We start with a 78-residue minibinder of four helices, sitting against a GreA/GreB transcription elongation factor C-terminal domain-containing protein from Cellvibrionales. Every structure and outcome here is computed; nothing has been measured.

Here is the target: MNIKYLSDIRNFIGKLMDPVERNKTFYPLTLSPVEIANVIDKLQGIYDSPTDTPHDGNTVSIESSINLIDMLDDSETTITVVLPGDSDPSQGKISVLSPLGSALLGKKHGETITFFVGNRMNRFRILAVA

And here is the starting binder: MSLLEIAKEIYRKGRSDKSYRKTLALIYLMLSMGPITREMFEFFKDVAKNARPKSKKLREEFKDLYDYLMEIYKANNN

Backbone model:
């Protein structure tokens, strides 16, 4: 399980190093190598736990559907965490390597997440995980 | 409707600080999710450049968005 996800993530990172691929999309990621390693560590913990199945419906993982509430304006949004190559922000498909996806990974309903995009602090509460 | 379509609709219909705040929040939400298309980038830039909110704080937030979008553009063309 985790070997497949790690392979897909490694392939995506390799695509980001390709100048042709970078010119086709605008990639707003600011994740450092440390932050990427943290995502990999979280994925290994989620899928290698002897007490949990890989698709525990209570813990945010790849392919989880999450209902979020923005703590600034109380708006609700439903999103799906996906592998980086499957991301589609306009449709709410969130890369696990994105600021939002990495902040959500391993969290449970009721938890609050905080992260920055540029100078903007974003704060959401997880209302549901499916 | 997609998040992009929702943001475009709110921006097109609204001229209030409330509408601008919602538009801005949706733009940052999409920016937090992964790679964006040229269409998304151009819309976000148009909003950041042309929105005229009344609140000084909100005007600074749109300026910050514009600056961030230009950083993205520069990083993606190196």
């Amino acid at each position: 399980m985790n070997i497949k996800y790690l392979s897909d993530i490694r392939n995506f990172i390799g695509k980001l190093m390709d100048p042709v691929e970078r010119n086709k999309t605008f990639y707003p990621l600011t994740l450092s190598p440390v932050e990427i390693a943290n995502v990999i560590d979280k994925l290994q913990g989620i899928y290698d736990s002897p007490t949990d199945t890989p698709h525990d419906g209570n813990t945010v993982s790849i392919e989880s559907s999450i209902n979020l509430i923005d703590m600034l304006d109380d708006s609700e949004t439903t999103i799906t965490v996906v592998l980086p190559g499957d991301s589609d922000p306009s449709q709410g498909k969130i890369s696990v390597l994105s600021p939002l996806g990495s902040a959500l990974l391993g969290k449970k309903h009721g938890e609050t997440i905080t992260f920055f995009v540029g100078n903007r602090m974003n704060r959401f509460r997880i209302l549901a995980v499916a | 409707m997609s998040l992009l379509e929702i943001a475009k609709e709110i921006y097109r219909k609204g001229r209030s600080d409330k509408s601008y705040r919602k538009t801005l929040a949706l733009i940052y939400l999409m920016l937090s999710m992964g790679p964006i298309t040229r269409e998304m980038f151009e819309f976000f830039k148009d909003v950041a450049k042309n929105a005229r909110p009344k609140s000084k704080k909100l005007r600074e937030e749109f300026k910050d968005l514009y600056d961030y979008l230009m950083e993205i553009y520069k990083a993606n063309n190196n």

The end of the binder's second helix hydrogen-bonds to target Ser95, Ser98 and Leu100. The following loop and the last two helices gather around target Phe26, Tyr27 and Pro28, while the amino terminus touches target Ser90. Each variant is made from, and compared with, the best design so far, which we call the reference.

We begin with M33F, in the second helix, and predicted binding is weaker than for the reference. Binder Met33 rests against target Pro89, Gly92, Ile94 and Leu100, its backbone hydrogen-bonding to Ser95 and Ser98. Phenylalanine loses both bonds, and the amino terminus lets go of target Ser90. The rigid ring probably keeps the helix from seating.

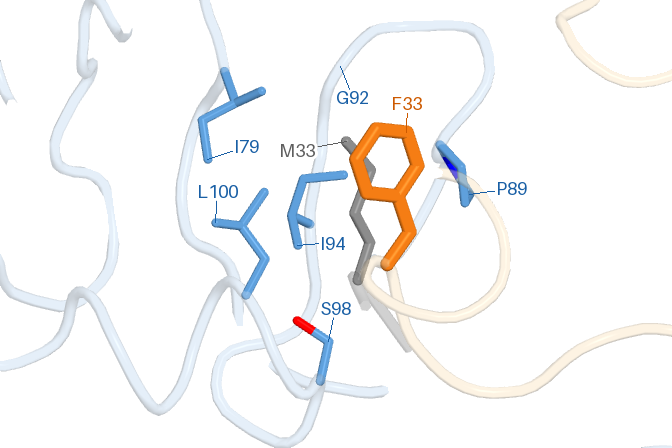
M33F beside target Pro89, Ile94 and Leu100, with the old side chain gray, the new one orange and the target's residues blue. Dashes in these pictures mark polar contacts in a single prediction; the text goes by what most predictions agree on, which may be fewer bonds.

With F41S, in the third helix, predicted affinity is essentially unaltered. Serine still touches target Phe26, as the ring does. Binder Glu61 loses its salt bridge to target Arg120, and binder Tyr68 its hydrogen bond to the backbone of target Pro28, at no evident cost. We keep Phe41.

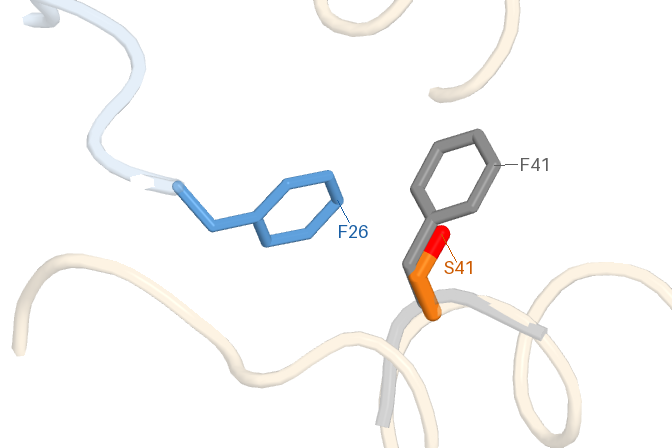
F41S beside target Phe26.

S2T, at the amino terminus, brings no real departure from the reference in computed affinity. Both small hydroxyl side chains lie against target Ser90, so the extra methyl group seems to add little. Serine stays.

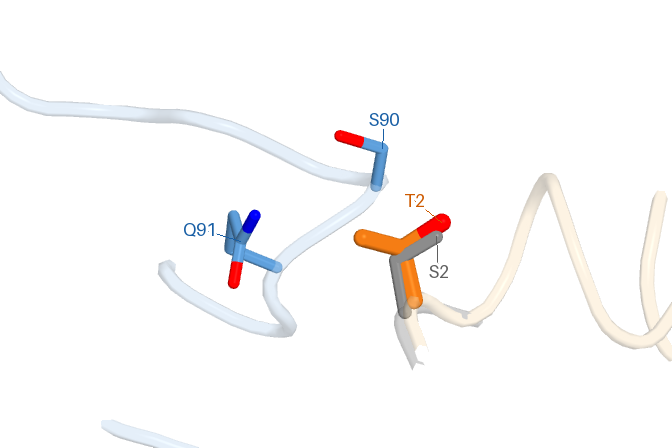
S2T with target Ser90 and Gln91.

For P35M, in the loop after the second helix, modelled binding strength is far lower. Binder Pro35 leans on target Tyr27; with methionine, the binder cannot be placed reliably. Proline restricts the backbone, and may hold this loop in a shape that fits.

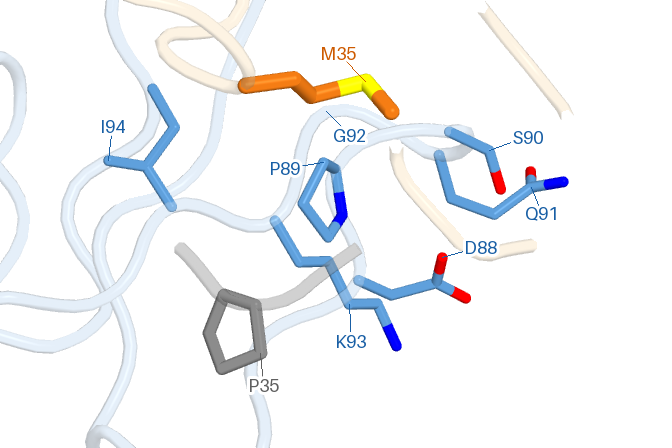
P35M laid onto the reference pose, with target Pro89, Ser90 and Ile94.

I72W, in the fourth helix, leaves expected affinity about the same. Isoleucine touches target Phe26 and Pro28, and tryptophan reaches Tyr27 too. But the binder's Glu61 salt bridge and Tyr68 hydrogen bond disappear, perhaps offsetting that gain. We leave this replacement behind.

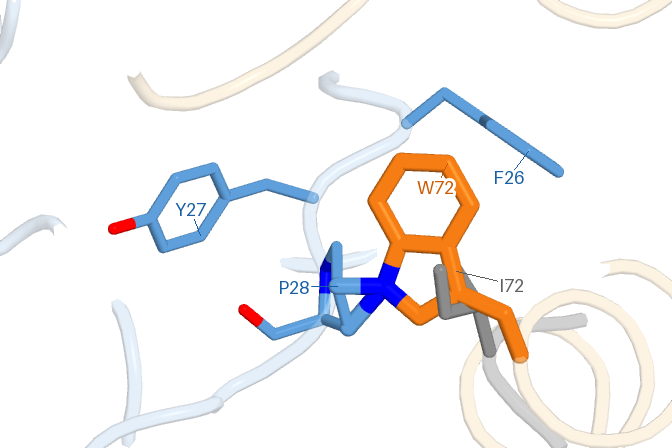
I72W with target Phe26, Tyr27 and Pro28.

Back in the loop, P35W gives a steep predicted decline from the reference. Proline's contact with target Tyr27 gives way to an uncertain binding arrangement. An aromatic ring might stack on a tyrosine, but apparently cannot stand in for proline's compact shape here.

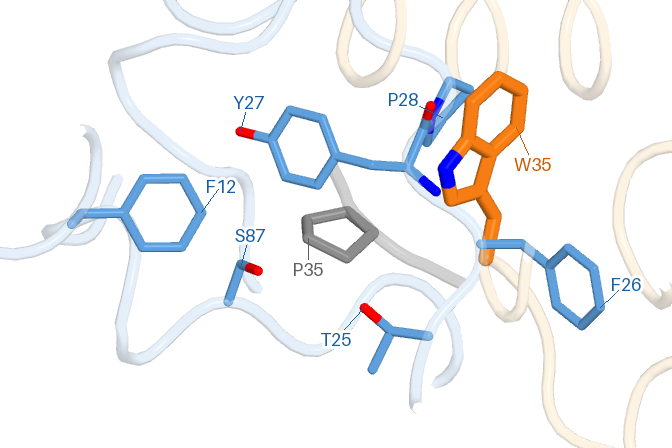
P35W laid onto the reference pose, near target Phe12, Phe26 and Tyr27.

Now we pair Y28E in the second helix with N76L in the fourth, and binding is predicted to be far weaker. Binder Tyr28 covers target Val117 and Arg120, while binder Asn76 touches target Phe26 and hydrogen-bonds to the Tyr27 backbone. The variant has no dependable placement. It gives up both an aromatic surface and a polar amide, and we cannot apportion the blame.

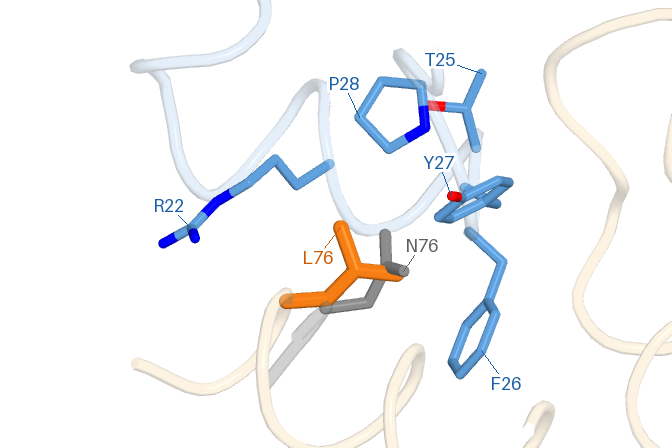
N76L with target Arg22, Phe26 and Tyr27.

With S2K at the terminus and G34S just after the second helix, computed affinity is compromised. Lysine drops serine's contact with target Ser90, and position 34 only grazes the target, near Ser87 and Ser98, before and after. Binder Leu3, Leu29 and Met30 also lose contacts, suggesting a shift that either replacement could cause.

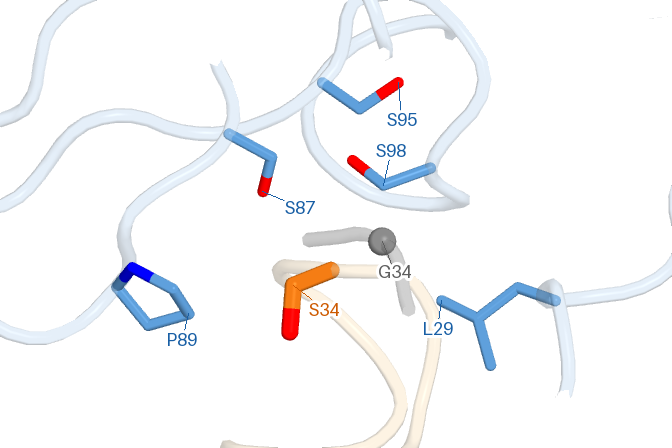
G34S among target Ser87, Pro89, Ser95 and Ser98.

Combining Y28E and S32I, both in the second helix, brings a large decline in predicted affinity. Binder Ser32 touches target Phe115, and its backbone bonds to target Ser98 and Leu100. No convincing complex emerges for the variant. Branched isoleucine may crowd that close approach, though losing the Tyr28 ring could also explain the result.

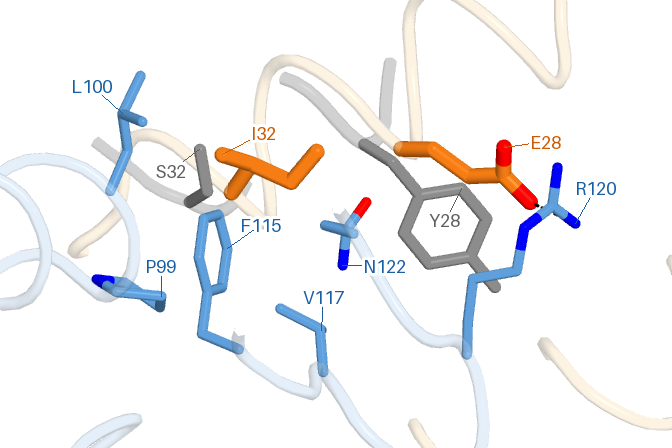
S32I and Y28E with target Leu100, Phe115, Val117 and Arg120.

For the loop replacement P35L, binding strength seems far lower in the prediction. Again, proline's contact with target Tyr27 gives way to no settled arrangement. Three different hydrophobic side chains fare alike, which points to proline's geometry as what matters.

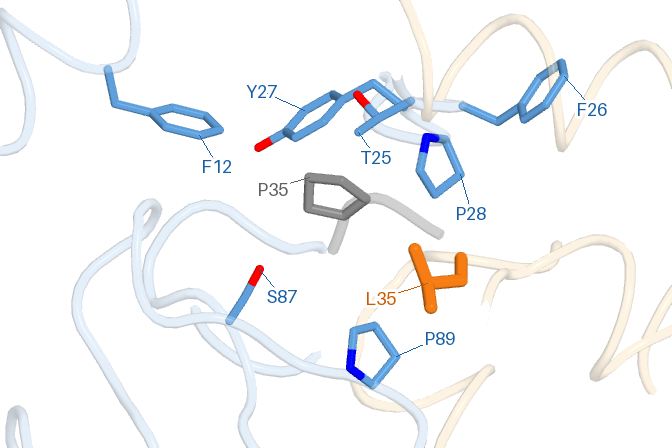
P35L laid onto the reference pose, near target Phe26, Tyr27 and Pro28.

With A25F in the second helix and M40S in the third, modelled affinity is badly compromised. Alanine only skims target Asp70, Asp73 and Arg120, whereas phenylalanine presses on Asp70 and Ser75. Serine abandons methionine's contacts with target Pro89 and Ser90, and binder Met30 leaves Pro89 too. The cost may come from a greasy ring on a polar patch, from lost packing, or both.

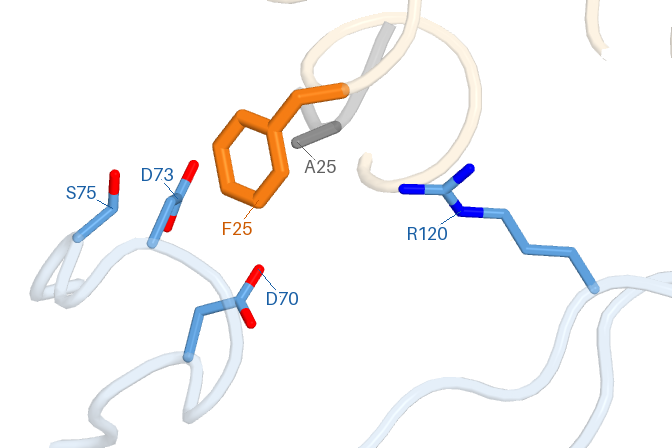
A25F with target Asp70, Asp73, Ser75 and Arg120.

L4Y, in the first helix, shows no clear departure in predicted affinity. Leucine just brushes target Ser90, and tyrosine finds no lasting partner, as suits a peripheral position. Binder Met40 loses target Pro89 and binder Tyr68 its hydrogen bond, without apparent penalty. The reference stands.

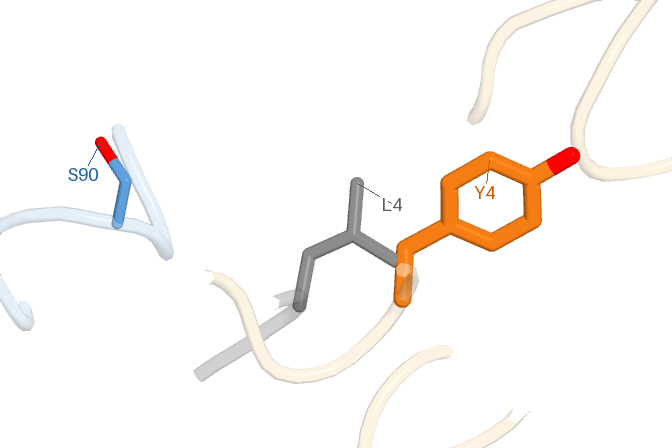
L4Y near target Ser90.

For G14S, in the loop after the first helix, predicted binding is stronger than for the reference. Neither residue holds a contact with the target, and the binder's Glu61 salt bridge is lost, so the contacts do not explain the gain. This variant becomes the reference.

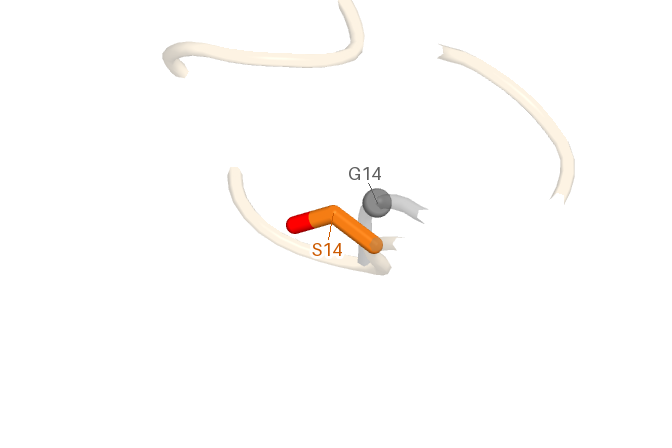
G14S, with no target residue close enough to draw.

With F41W, in the third helix, expected affinity is reduced. Either ring lies against target Phe26, so the contacts offer no clear cause. Since serine is tolerated here in the earlier background, excess bulk is a plausible one. Phe41 remains.

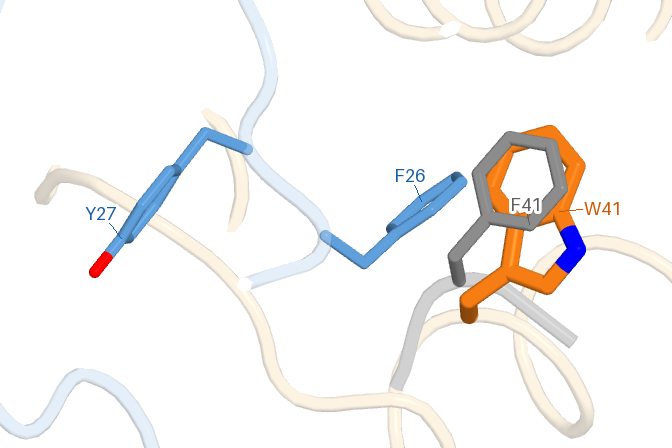
F41W beside target Phe26 and Tyr27.

S32D, in the second helix, marks a sharp computed decline from the reference. Serine sits closely against target Ser98, Leu100 and Phe115; with aspartate, the binder's position becomes uncertain. A carboxylate is probably costly to bury among those largely nonpolar neighbours.

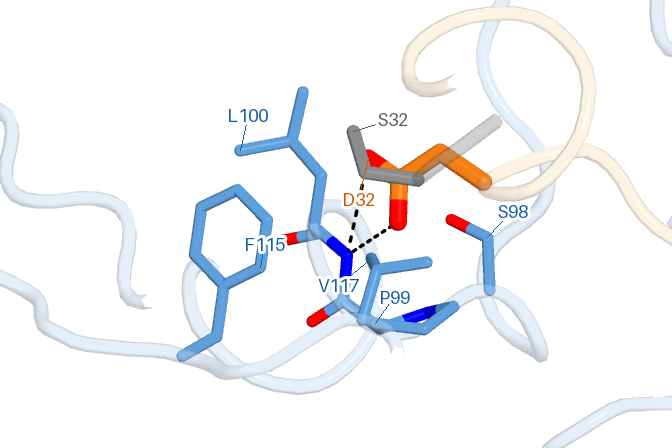
S32D with target Ser98, Leu100 and Phe115.

For S14H in the first connecting loop, together with A25S in the second helix, modelled binding strength is higher. Position 14 still has no stable contact, and Ser25, like alanine, only skims target Asp70, Asp73 and Arg120. A hydroxyl may suit that charged patch, but neither replacement is tested alone. Both enter the reference.

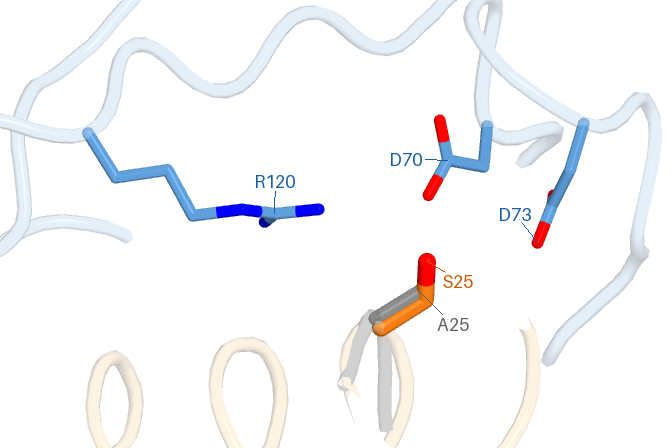
A25S with target Asp70, Asp73 and Arg120.

With L3S, in the first helix, predicted affinity suffers. In the current reference, binder Leu3 lies against target Thr77 and Ser90. Serine keeps the backbone hydrogen bond to Ser90 but loses that packing, and binder Ile72 leaves target Pro28. The leucine side chain seems to contribute in its own right, and we keep it.

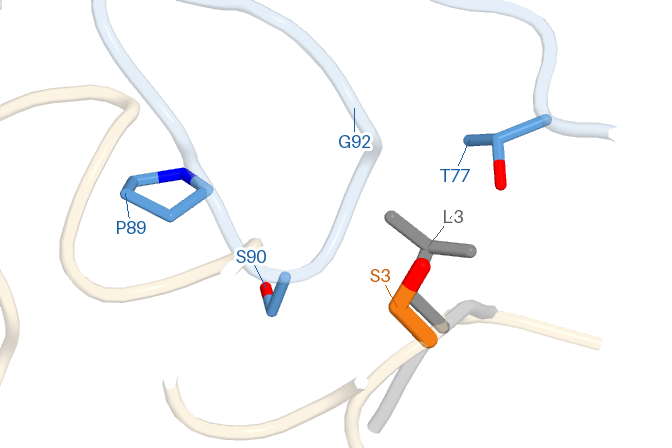
L3S with target Thr77, Ser90 and Gly92.

M33A, in the second helix, gives a predicted improvement over the reference. Alanine gives up target Gly92 and Leu100 but keeps Pro89, Ile94 and the backbone bonds to Ser95 and Ser98. Binder Leu3 now reaches target Gly92 and binder Leu29 reaches target Leu100, although binder Ser2 and Ile72 lose target Ser90 and Phe26, respectively. Set beside phenylalanine, this suggests that a small residue lets the helix settle. We carry it forward.

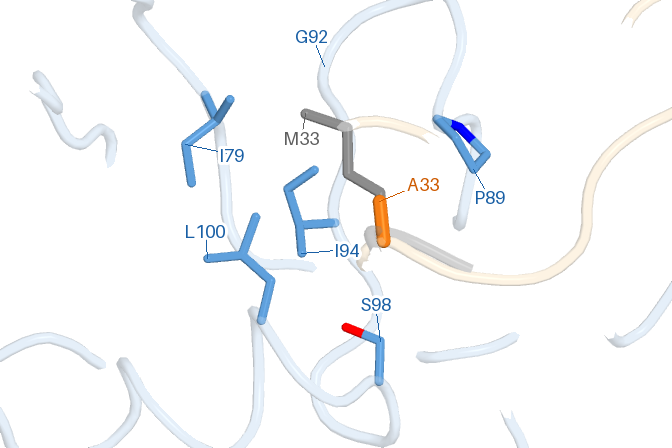
M33A with target Pro89, Ile94, Ser98 and Leu100.

So the best design carries G14H, A25S and M33A relative to the start, and is predicted to bind far better. In its confidently modelled interface, binder Ser25 hydrogen-bonds to target Asp73, and the salt bridge from binder Glu61 to target Arg120 is present again.

Here is its sequence: MSLLEIAKEIYRKHRSDKSYRKTLSLIYLMLSAGPITREMFEFFKDVAKNARPKSKKLREEFKDLYDYLMEIYKANNN

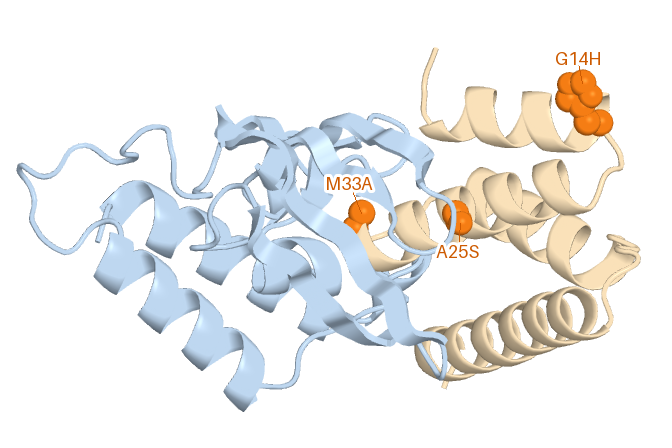
The whole final complex, target pale blue and binder pale orange, with side chains that differ from the start as orange spheres.

What does this target want from a binder? The predictions favor a helix end whose backbone can reach target Ser95, Ser98 and Leu100, with small, uncharged residues at binder positions 32 and 33 and proline at 35. Around that centre, they favor nonpolar packing from binder Leu3. The binder's Tyr28, Leu29 and Met40 add more, and its Ser25 offers a hydroxyl to the acidic patch, though their separate contributions are untested. Binder Ile36, Phe41, Ile72 and Asn76 enclose target Phe26 through Pro28, where tryptophan brings no predicted gain.

The things to avoid, on these predictions, are a ring at 33, a negative charge at 32, a large hydrophobic residue in place of Pro35, extra bulk at 41, and trimming Leu3 to serine.